# An antibody Fv against a Pseudovibrio monooxygenase family protein

One helical glutamate stands out at this site, because two heavy-chain loops of the starting antibody meet over it. It belongs to the target, an antibiotic biosynthesis monooxygenase family protein from Pseudovibrio. All structures and outcomes here are model predictions, and none comes from an experiment.

Target sequence, possibly a single domain: MTKQALEVVEFKLKEGANRDAFMAAAHKTEAFVRGLDGFVNRTLSCSADNTWLDVVEWRDMAAAKEAGKKFMASEHVVEFCSFIDMDSTRMQHLSTHMKM

Starting Fv: VH: QVQLQQSDAELVKPGASVKISCKASGYTSDVNIFHWAKQKPEQGLEWIGYINEEEGLTKYNEKFKGKATLTADKSSSTAYMQLNSLTSEDSAVYFCKRKLLAHWGQGTTLTVSS VL: DIQMTQSPASLSVSVGETVTITCRASENVYEALAWYQQKQGKSPQLLVYAADLLADGVPSRFSGSGSGTQYSLKINSLQSEDFGSYYCQHYYFGRFTFGGGTRLEIK

Co-folded model of the target and the binder:
Amino acid sequence: MTKQALEVVEFKLKEGANRDAFMAAAHKTEAFVRGLDGFVNRTLSCSADNTWLDVVEWRDMAAAKEAGKKFMASEHVVEFCSFIDMDSTRMQHLSTHMKM
Amino acid sequence: QVQLQQSDAELVKPGASVKISCKASGYTSDVNIFHWAKQKPEQGLEWIGYINEEEGLTKYNEKFKGKATLTADKSSSTAYMQLNSLTSEDSAVYFCKRKLLAHWGQGTTLTVSS
Amino acid sequence: DIQMTQSPASLSVSVGETVTITCRASENVYEALAWYQQKQGKSPQLLVYAADLLADGVPSRFSGSGSGTQYSLKINSLQSEDFGSYYCQHYYFGRFTFGGGTRLEIK
């Protein structure tokens, strides 16, 4: 039984970054991410204190890791990441144990 | 077809400043990053920085902070790199690059000579 | 910043030999690593990206491998047109660094 995987990235935007422009860059990644093998779901959220959380569900851990490799090679990722304070970034890969 | 055209070679005196341009044409507008790199004769490549032309957001290699200033004009799809307080160590070929994995400009040779 | 150490700095070999060039990162770059070939007087040309994926039009005698902090470019059955300089580059999360380069000379 292969457990689904979550890729969870927490970050803040660069000081002075335009939030609408960041969301436009994020939307440019949608078709690319949706087309990656093993993609299940993605949720991009922001807290009241301007902390962002990007959660992507993958079929399994192998799919998550292979997708990350292709994501990092995508031109859309460079633009998306240009808005992000990379020192604030925290990333985890998690195995899903329960999903309702 | 993406094309990157850089400005012509420059011969300048020490202490001067120069502004190198890189004009992009023939591409979709879904990628808005210009990268810059330096290569001295018989030496390796050094990444200088990038600029997101849409918002003017930049990131610099620490070595080039204060030396290089990156700007862009979205309406003309042109990126610029200004190099200040030139010395002979700045003599090099400078490349722009539009895509992470492809499409280098032809290079701009800068010669700093007294 | 992530430092890239490339070796060897130069190498003299004969046509038909197999060459391996290595690149070490100071921290994990998660296979966000590219290899370029540069002929004298020309712009660099992409050979490999994502550590092991060949760019379009690149001959199959080129291959990349590695993970974590250790990466390699291998050239099987070296051809005369393969001489020139080779560079690794990481592109992990908006950080970009080239290796010092390897000059490949044909005996």

Binder residues carry H: or L: for the heavy or light chain, numbered sequentially along each, and target residues have no prefix. The glutamate is E75, touched by H:V31, H:K99 and H:L100. The heavy chain also covers V78, E79, S82 and F83, while the light chain covers K69, M72, A73, C81 and M86. Each variant is built on the running best and compared with it.

## The CDR3 loops and their neighbours

Binding is predicted to deteriorate after H:L57I/H:K99D/L:Y92R/L:F93L. H:I57 still rests against F83, but H:D99 puts a negative charge beside E75. In CDR-L3, L:R92 only grazes M72, and L:L93 keeps M86 while giving up M72 and C81. Repulsion and lost nonpolar contact could both contribute.

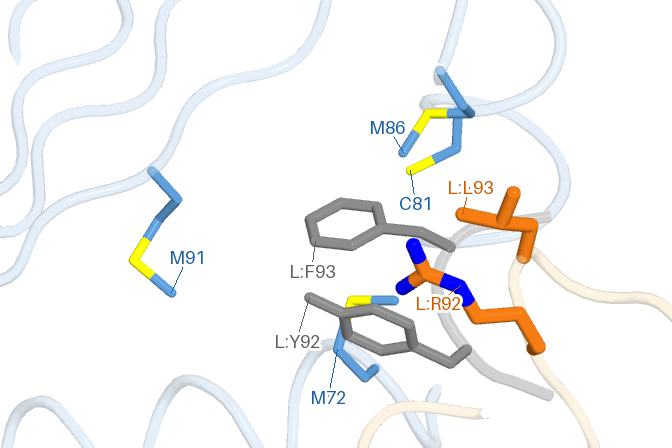
L:F93L and L:Y92R near M72, C81 and M86, with old side chains in gray, new ones in orange and target residues in blue. Here and below, any dashes link polar atoms that lie close in one sampled model; only those that persist from model to model count as bonds in the text.

In silico, H:Y50R/H:L100Y/L:A50S/L:Y91N should lower affinity sharply. The model cannot place this variant reliably, so only the old contacts are known: H:Y50 with S82, H:L100 with A73, E75 and V78, L:A50 with K69, and L:Y91 with M72 and A73. Disturbing so much of the interface at once may be too much.

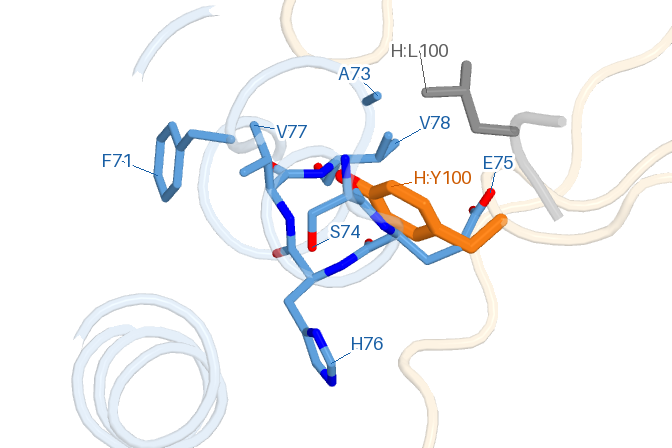
H:L100Y laid onto the earlier pose, near A73, E75 and V78.

The H:K99T variant looks, in the model, like a far better binder and becomes the running best. The CDR-H3 lysine lay against E75 without forming a salt bridge, and threonine keeps that contact. H:Y50 and L:F96 now reach V78, while H:L100 leaves it. The compact, branched side chain may let the surrounding loops settle more closely on the helix.

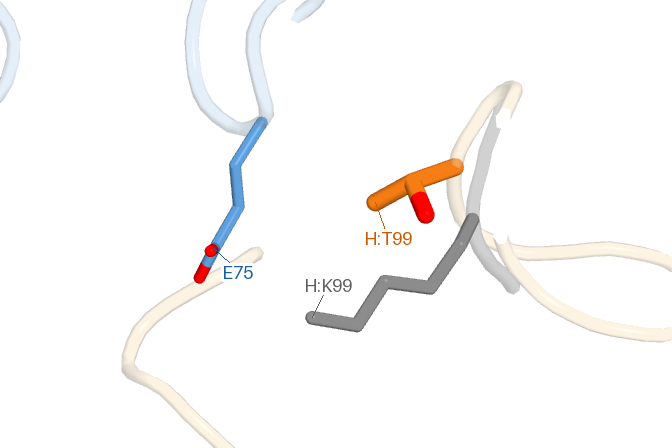
H:K99T beside E75.

Predicted binding deteriorates greatly after H:V31L/H:L57I/L:Y92F/L:F93Y. H:L31 and H:I57 keep their partners, E75 and F83. L:F92 has little contact with M72, and L:Y93 trades M86 for V9 and T89, while H:D30 stops resting against K28. These modest shifts do not readily explain so large a drop.

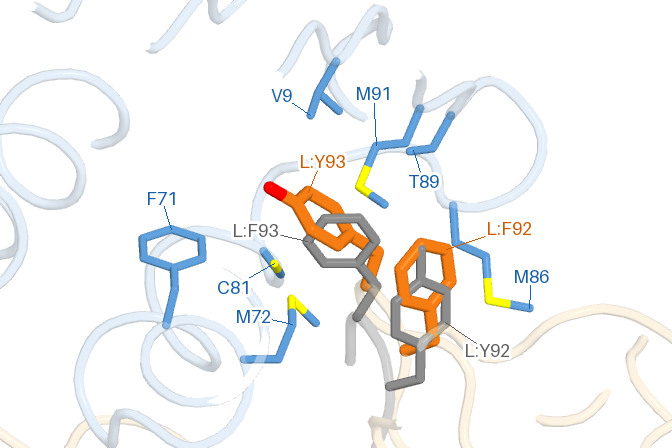
L:F93Y and L:Y92F among V9, M72, C81, M86 and T89.

In silico, H:I33L/H:E55D/H:T99N/L:F96L should lower affinity. The pose shifts, with H:L33 exchanging E79 for E75, H:N99 scarcely reaching E75 and L:L96 leaving V78. H:D55 gives up A21 and F83 for a salt bridge with K28, but lies near the like-charged E79. H:D30 also loses its hydrogen bonds to K28 and H76, so the new bridge comes at a considerable price.

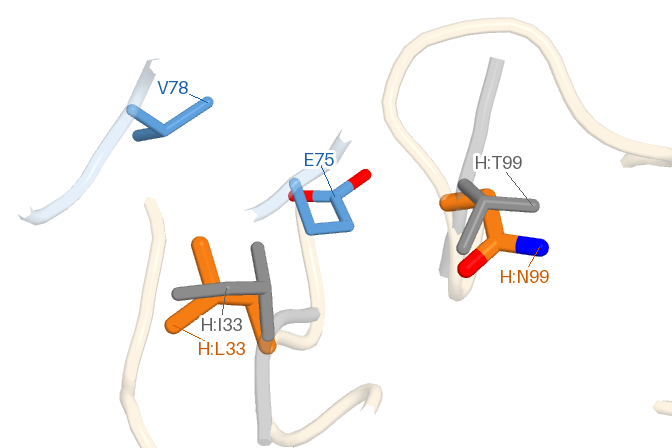
H:I33L and H:T99N near E75 and V78, with the old binder laid onto the new pose.

## The rim of the site

The H:E55Y/L:G94E/L:F96Y variant looks like a worse binder than the running best in the prediction. H:Y55 keeps the contacts with A21 and F83, and L:E94 reaches M86. However, L:Y96 only brushes V78, and H:Y50 leaves it while gaining a hydrogen bond to K14. Looser cover of V78 may matter, although H:L100 moves onto it.

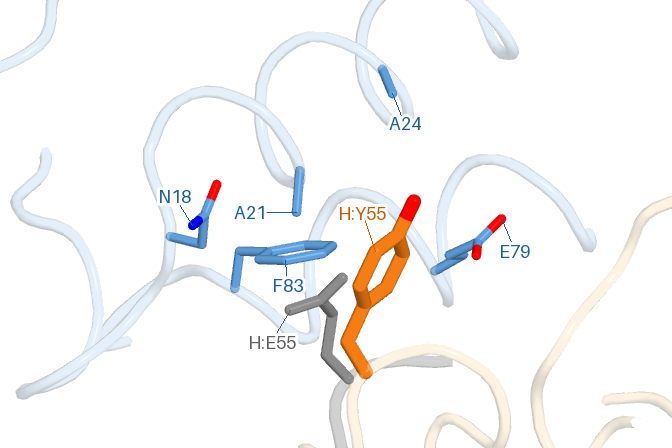
H:E55Y near A21, E79 and F83.

Modelled binding deteriorates greatly after L:G94E alone. The CDR-L3 glycine hardly met C81, whereas the glutamate forms a salt bridge with K14. Meanwhile L:Y30 loses M91, L:A32 loses M72 and L:Y91 loses A73. In this background, an exposed ion pair apparently cannot repay the lost nonpolar contact.

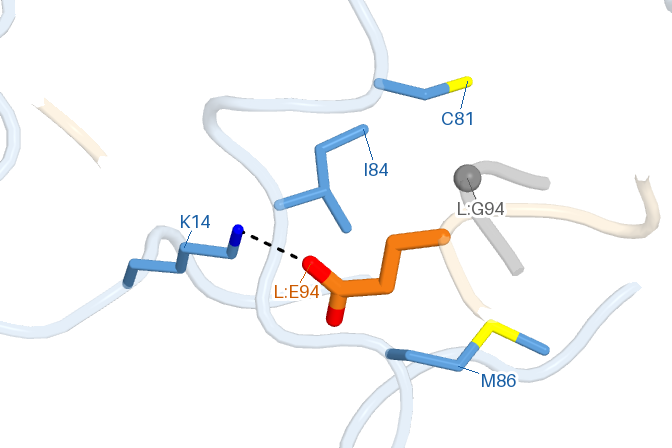
L:G94E near K14, C81 and M86.

In silico, L:L53K should lower affinity substantially. Neither side chain at this CDR-L2 position holds a steady contact with the target. Elsewhere H:L57 gains K14, but H:L100 loses A73, L:Y30 loses M91 and L:A50 loses K69. The effect seems indirect, and the contacts do not reveal its cause.

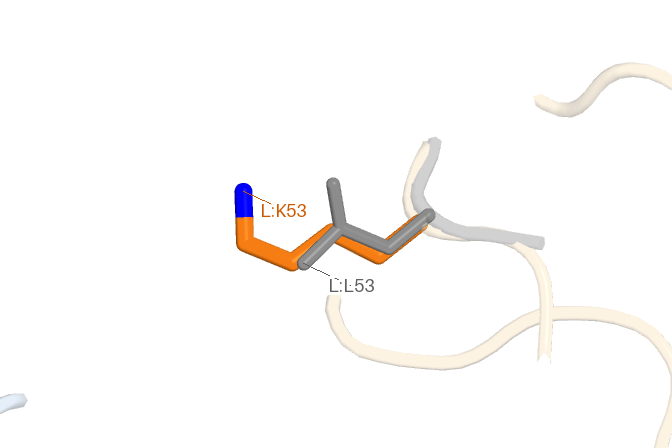
L:L53K with the old binder laid onto the new pose, and no target residue close enough to draw.

The H:E55D/L:Y30S/L:E31K/L:Y49R variant looks like a far worse binder in the model, which finds no dependable placement for it. The old residues touched A21 and F83, M91, K69, and A73, respectively. L:E31K turns a salt-bridge partner of K69 into a like charge, a plausible liability that this variant does not isolate.

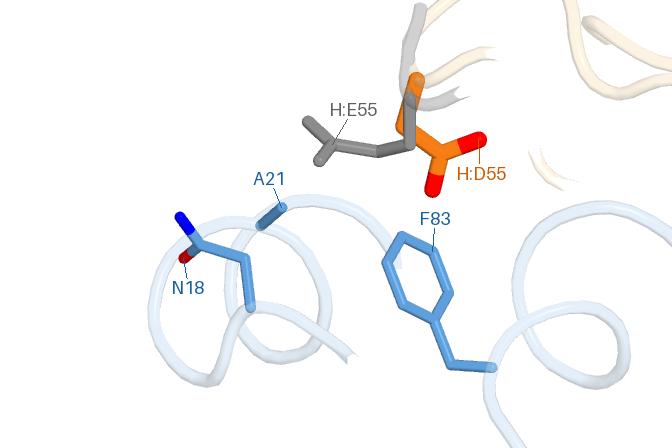
H:E55D laid onto the earlier pose, near N18, A21 and F83.

## The helical face and the loops around it

Binding is expected to deteriorate greatly after H:L100I/L:A50Y/L:G94D. H:I100 moves from A73 to E75, making a backbone hydrogen bond, and L:D94 finds no lasting partner. The bulky L:Y50 skims A73, S74 and E75 where alanine sat against K69. The pose shifts and CDR-H1 loses contacts with E75 and V78, perhaps because the ring does not fit the alanine's space.

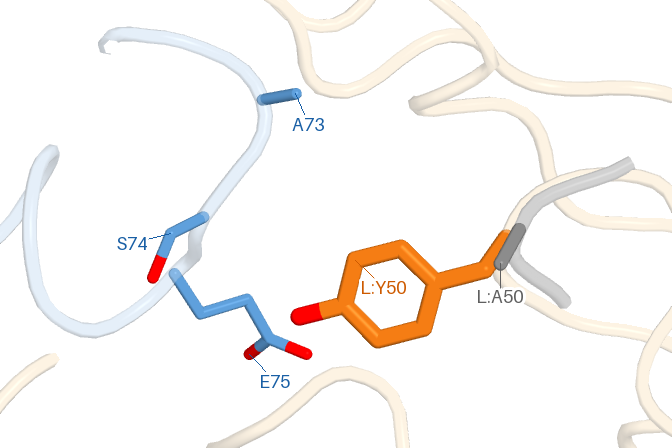
L:A50Y near A73, S74 and E75, with the old binder laid onto the new pose.

In silico, H:Y50I/H:T58Q/L:A50Q/L:F93E should lower affinity sharply. No trustworthy complex emerges. Previously H:Y50 covered V78 and S82, the H:T58 backbone bonded to K14, and L:A50 met K69. L:F93 lay against M72, C81 and M86, a nonpolar patch that would probably suit a carboxylate poorly.

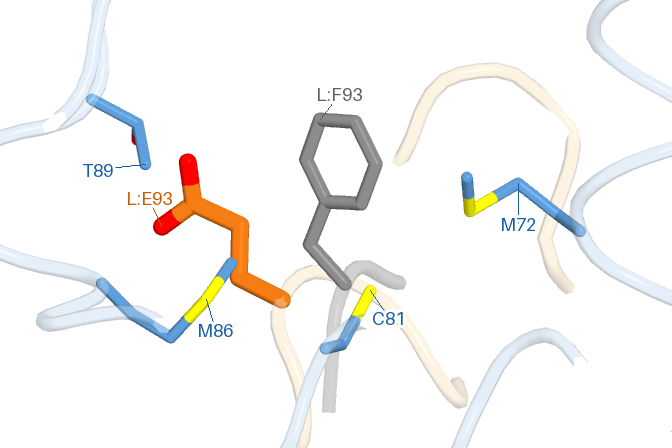
L:F93E laid onto the earlier pose, near M72, C81, M86 and T89.

The H:D30W/H:I33H/L:Y91F variant looks like a far worse binder computationally, and its placement is uncertain. H:D30 hydrogen-bonded to K28 and H76, H:I33 lay against V78 and E79, and L:Y91 covered M72 and A73. A large indole in place of the small polar aspartate could be disruptive, as could a polar histidine beside V78.

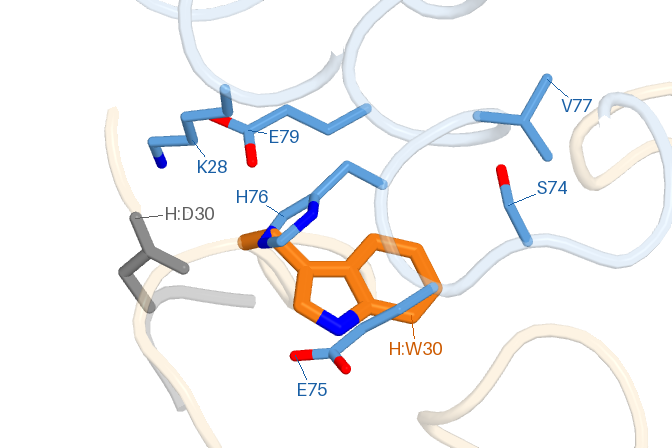
H:D30W laid onto the earlier pose, near K28, E75 and H76.

## CDR-H2 and the other contact loops

Predicted binding deteriorates after H:E54D. Neither acid engages the target steadily, and the one change in contacts is that H:Y50 leaves V78. The shorter side chain may subtly reshape CDR-H2.

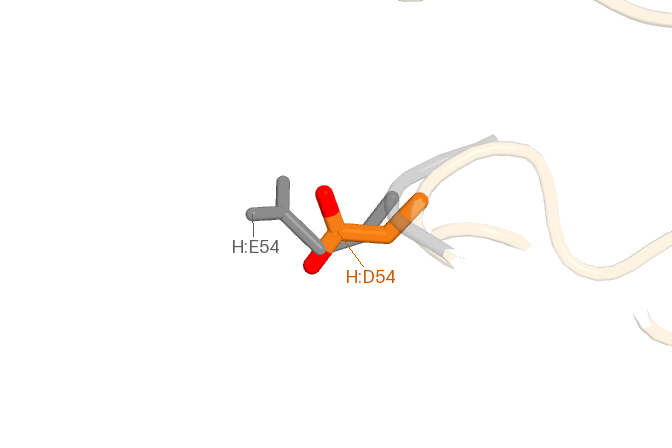
H:E54D, with no target residue close enough to draw.

In silico, H:E54D/H:A102G/L:F93M/L:G94E should raise affinity, and this variant becomes the running best. H:D54 and H:G102 make no steady target contact. L:M93 keeps only M86, while L:E94 now lies along C81 and M86. H:H35 gains V78, H:N32 adds a backbone hydrogen bond to E79 and L:L53 reaches K70, though contacts with M72 and M91 are lost.

H:E54D and L:G94E were each unfavorable alone, so context matters. Flexible methionine may leave room for the neighbouring glutamate, but no variant tests that separately.

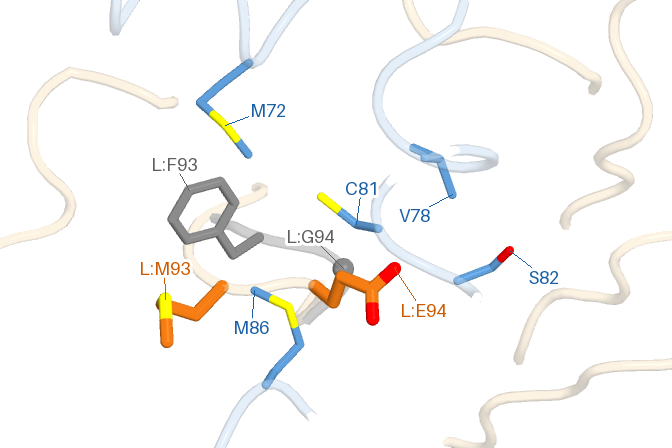
L:F93M and L:G94E near M72, C81 and M86.

The H:D30S/H:V31T/H:N32S/L:Y91R variant looks like a far worse binder than the running best in the model. H:S30 bonds to E75 instead of K28 and H76, while H:T31 stays against E75. H:S32 keeps a hydrogen bond to E79 but loses the asparagine's other contacts there. L:R91 hardly reaches M72, and H:H35 and H:Y50 both leave V78. Polar contacts thus survive while nonpolar cover thins, which may explain the drop.

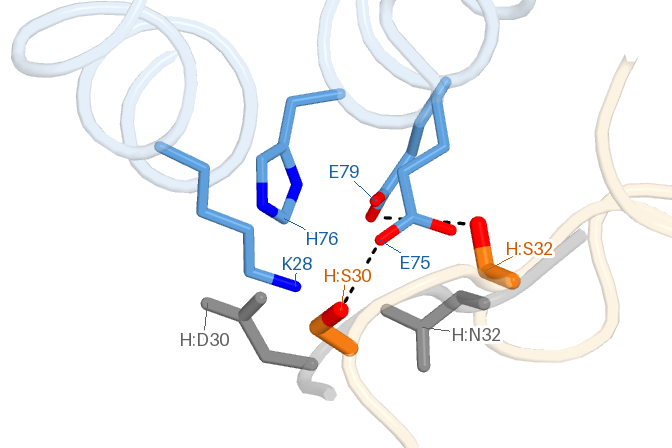
H:D30S and H:N32S near K28, E75, H76 and E79.

Computed binding deteriorates greatly after H:N32G/H:Y50F/H:L100I/L:E94R. The model settles on no reliable pose. Glycine removes the amide that engaged E79, and the other replacements alter residues that touched V78, S82, A73, C81 and M86. Their separate effects cannot be told apart.

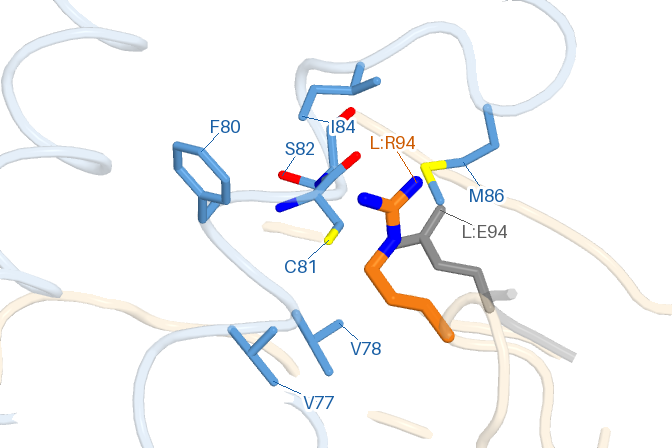
L:E94R laid onto the earlier pose, near C81, S82 and M86.

In silico, H:E53A/H:E55Y/L:L53K should raise affinity, and all three replacements are carried forward. H:A53, like the glutamate before it, has no steady partner. H:Y55 offers a ring to the nonpolar A21 and F83, and L:K53 trades contact with K70 for a salt bridge with E66. H:D30 now forms a salt bridge with K28, and H:Y50 bonds to K14, although the backbone bonds of H:D30 and H:N32 are lost.

Removing two acids may help near an acidic helix. Still, L:L53K alone and H:E55Y in other company fared worse earlier, so the credit belongs to the combination.

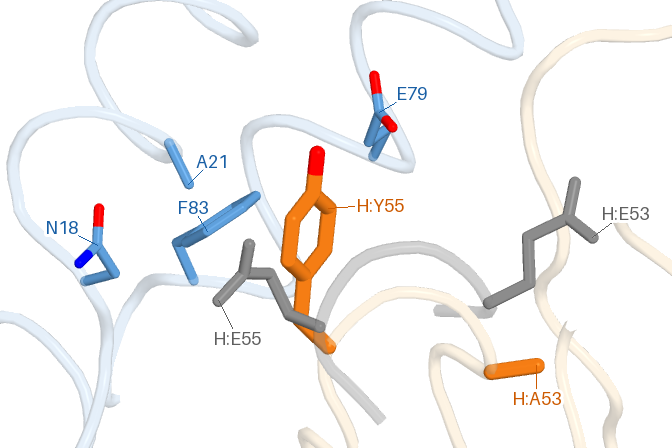
H:E55Y and H:E53A near N18, A21, E79 and F83.

## What this target wants

The best design overall carries H:E53A/H:E54D/H:E55Y/H:K99T/H:A102G/L:L53K/L:F93M/L:G94E. It has a confidently modelled interface and is predicted to bind far better than the starting Fv.

Final Fv: VH: QVQLQQSDAELVKPGASVKISCKASGYTSDVNIFHWAKQKPEQGLEWIGYINADYGLTKYNEKFKGKATLTADKSSSTAYMQLNSLTSEDSAVYFCKRTLLGHWGQGTTLTVSS VL: DIQMTQSPASLSVSVGETVTITCRASENVYEALAWYQQKQGKSPQLLVYAADKLADGVPSRFSGSGSGTQYSLKINSLQSEDFGSYYCQHYYMERFTFGGGTRLEIK

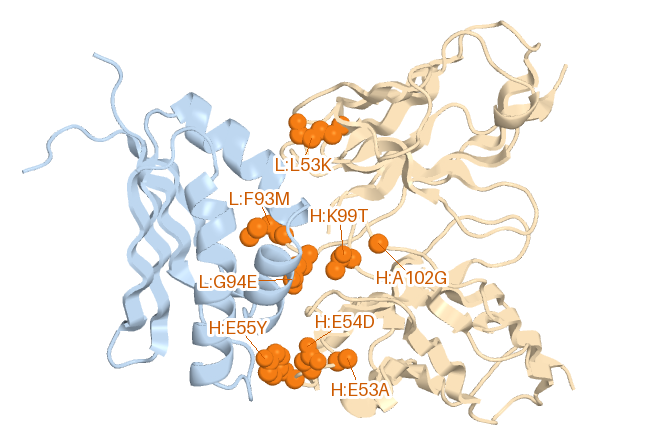
The final complex, with the target in pale blue, the binder in pale orange and side chains that differ from the start as orange spheres.

The predictions favor a compact, neutral side chain beside E75. H:T99, which hydrogen-bonds to it in the final model, is the only gain traced to a single replacement. Along the helices they favor nonpolar or aromatic cover: H:I33 on V78, H:L100 and L:Y91 on M72, H:L101 on A73, and H:Y55 and H:L57 on F83. H:Y50 and H:N52 hold S82. Every variant replacing H:Y50, H:L100, L:A50 or L:Y91 fares far worse, though always alongside other changes.

Around the rim, the predictions favor matched charges: H:D30 with K28, L:E31 with K69, L:K53 with E66 and L:R95 with D87. They argue against an acid at H:99, a base at L:31, bulk at L:50, and salt bridges gained at the expense of nonpolar contact. L:K53 and L:E94 are favored only in combination with other replacements, so neither should be expected to help on its own.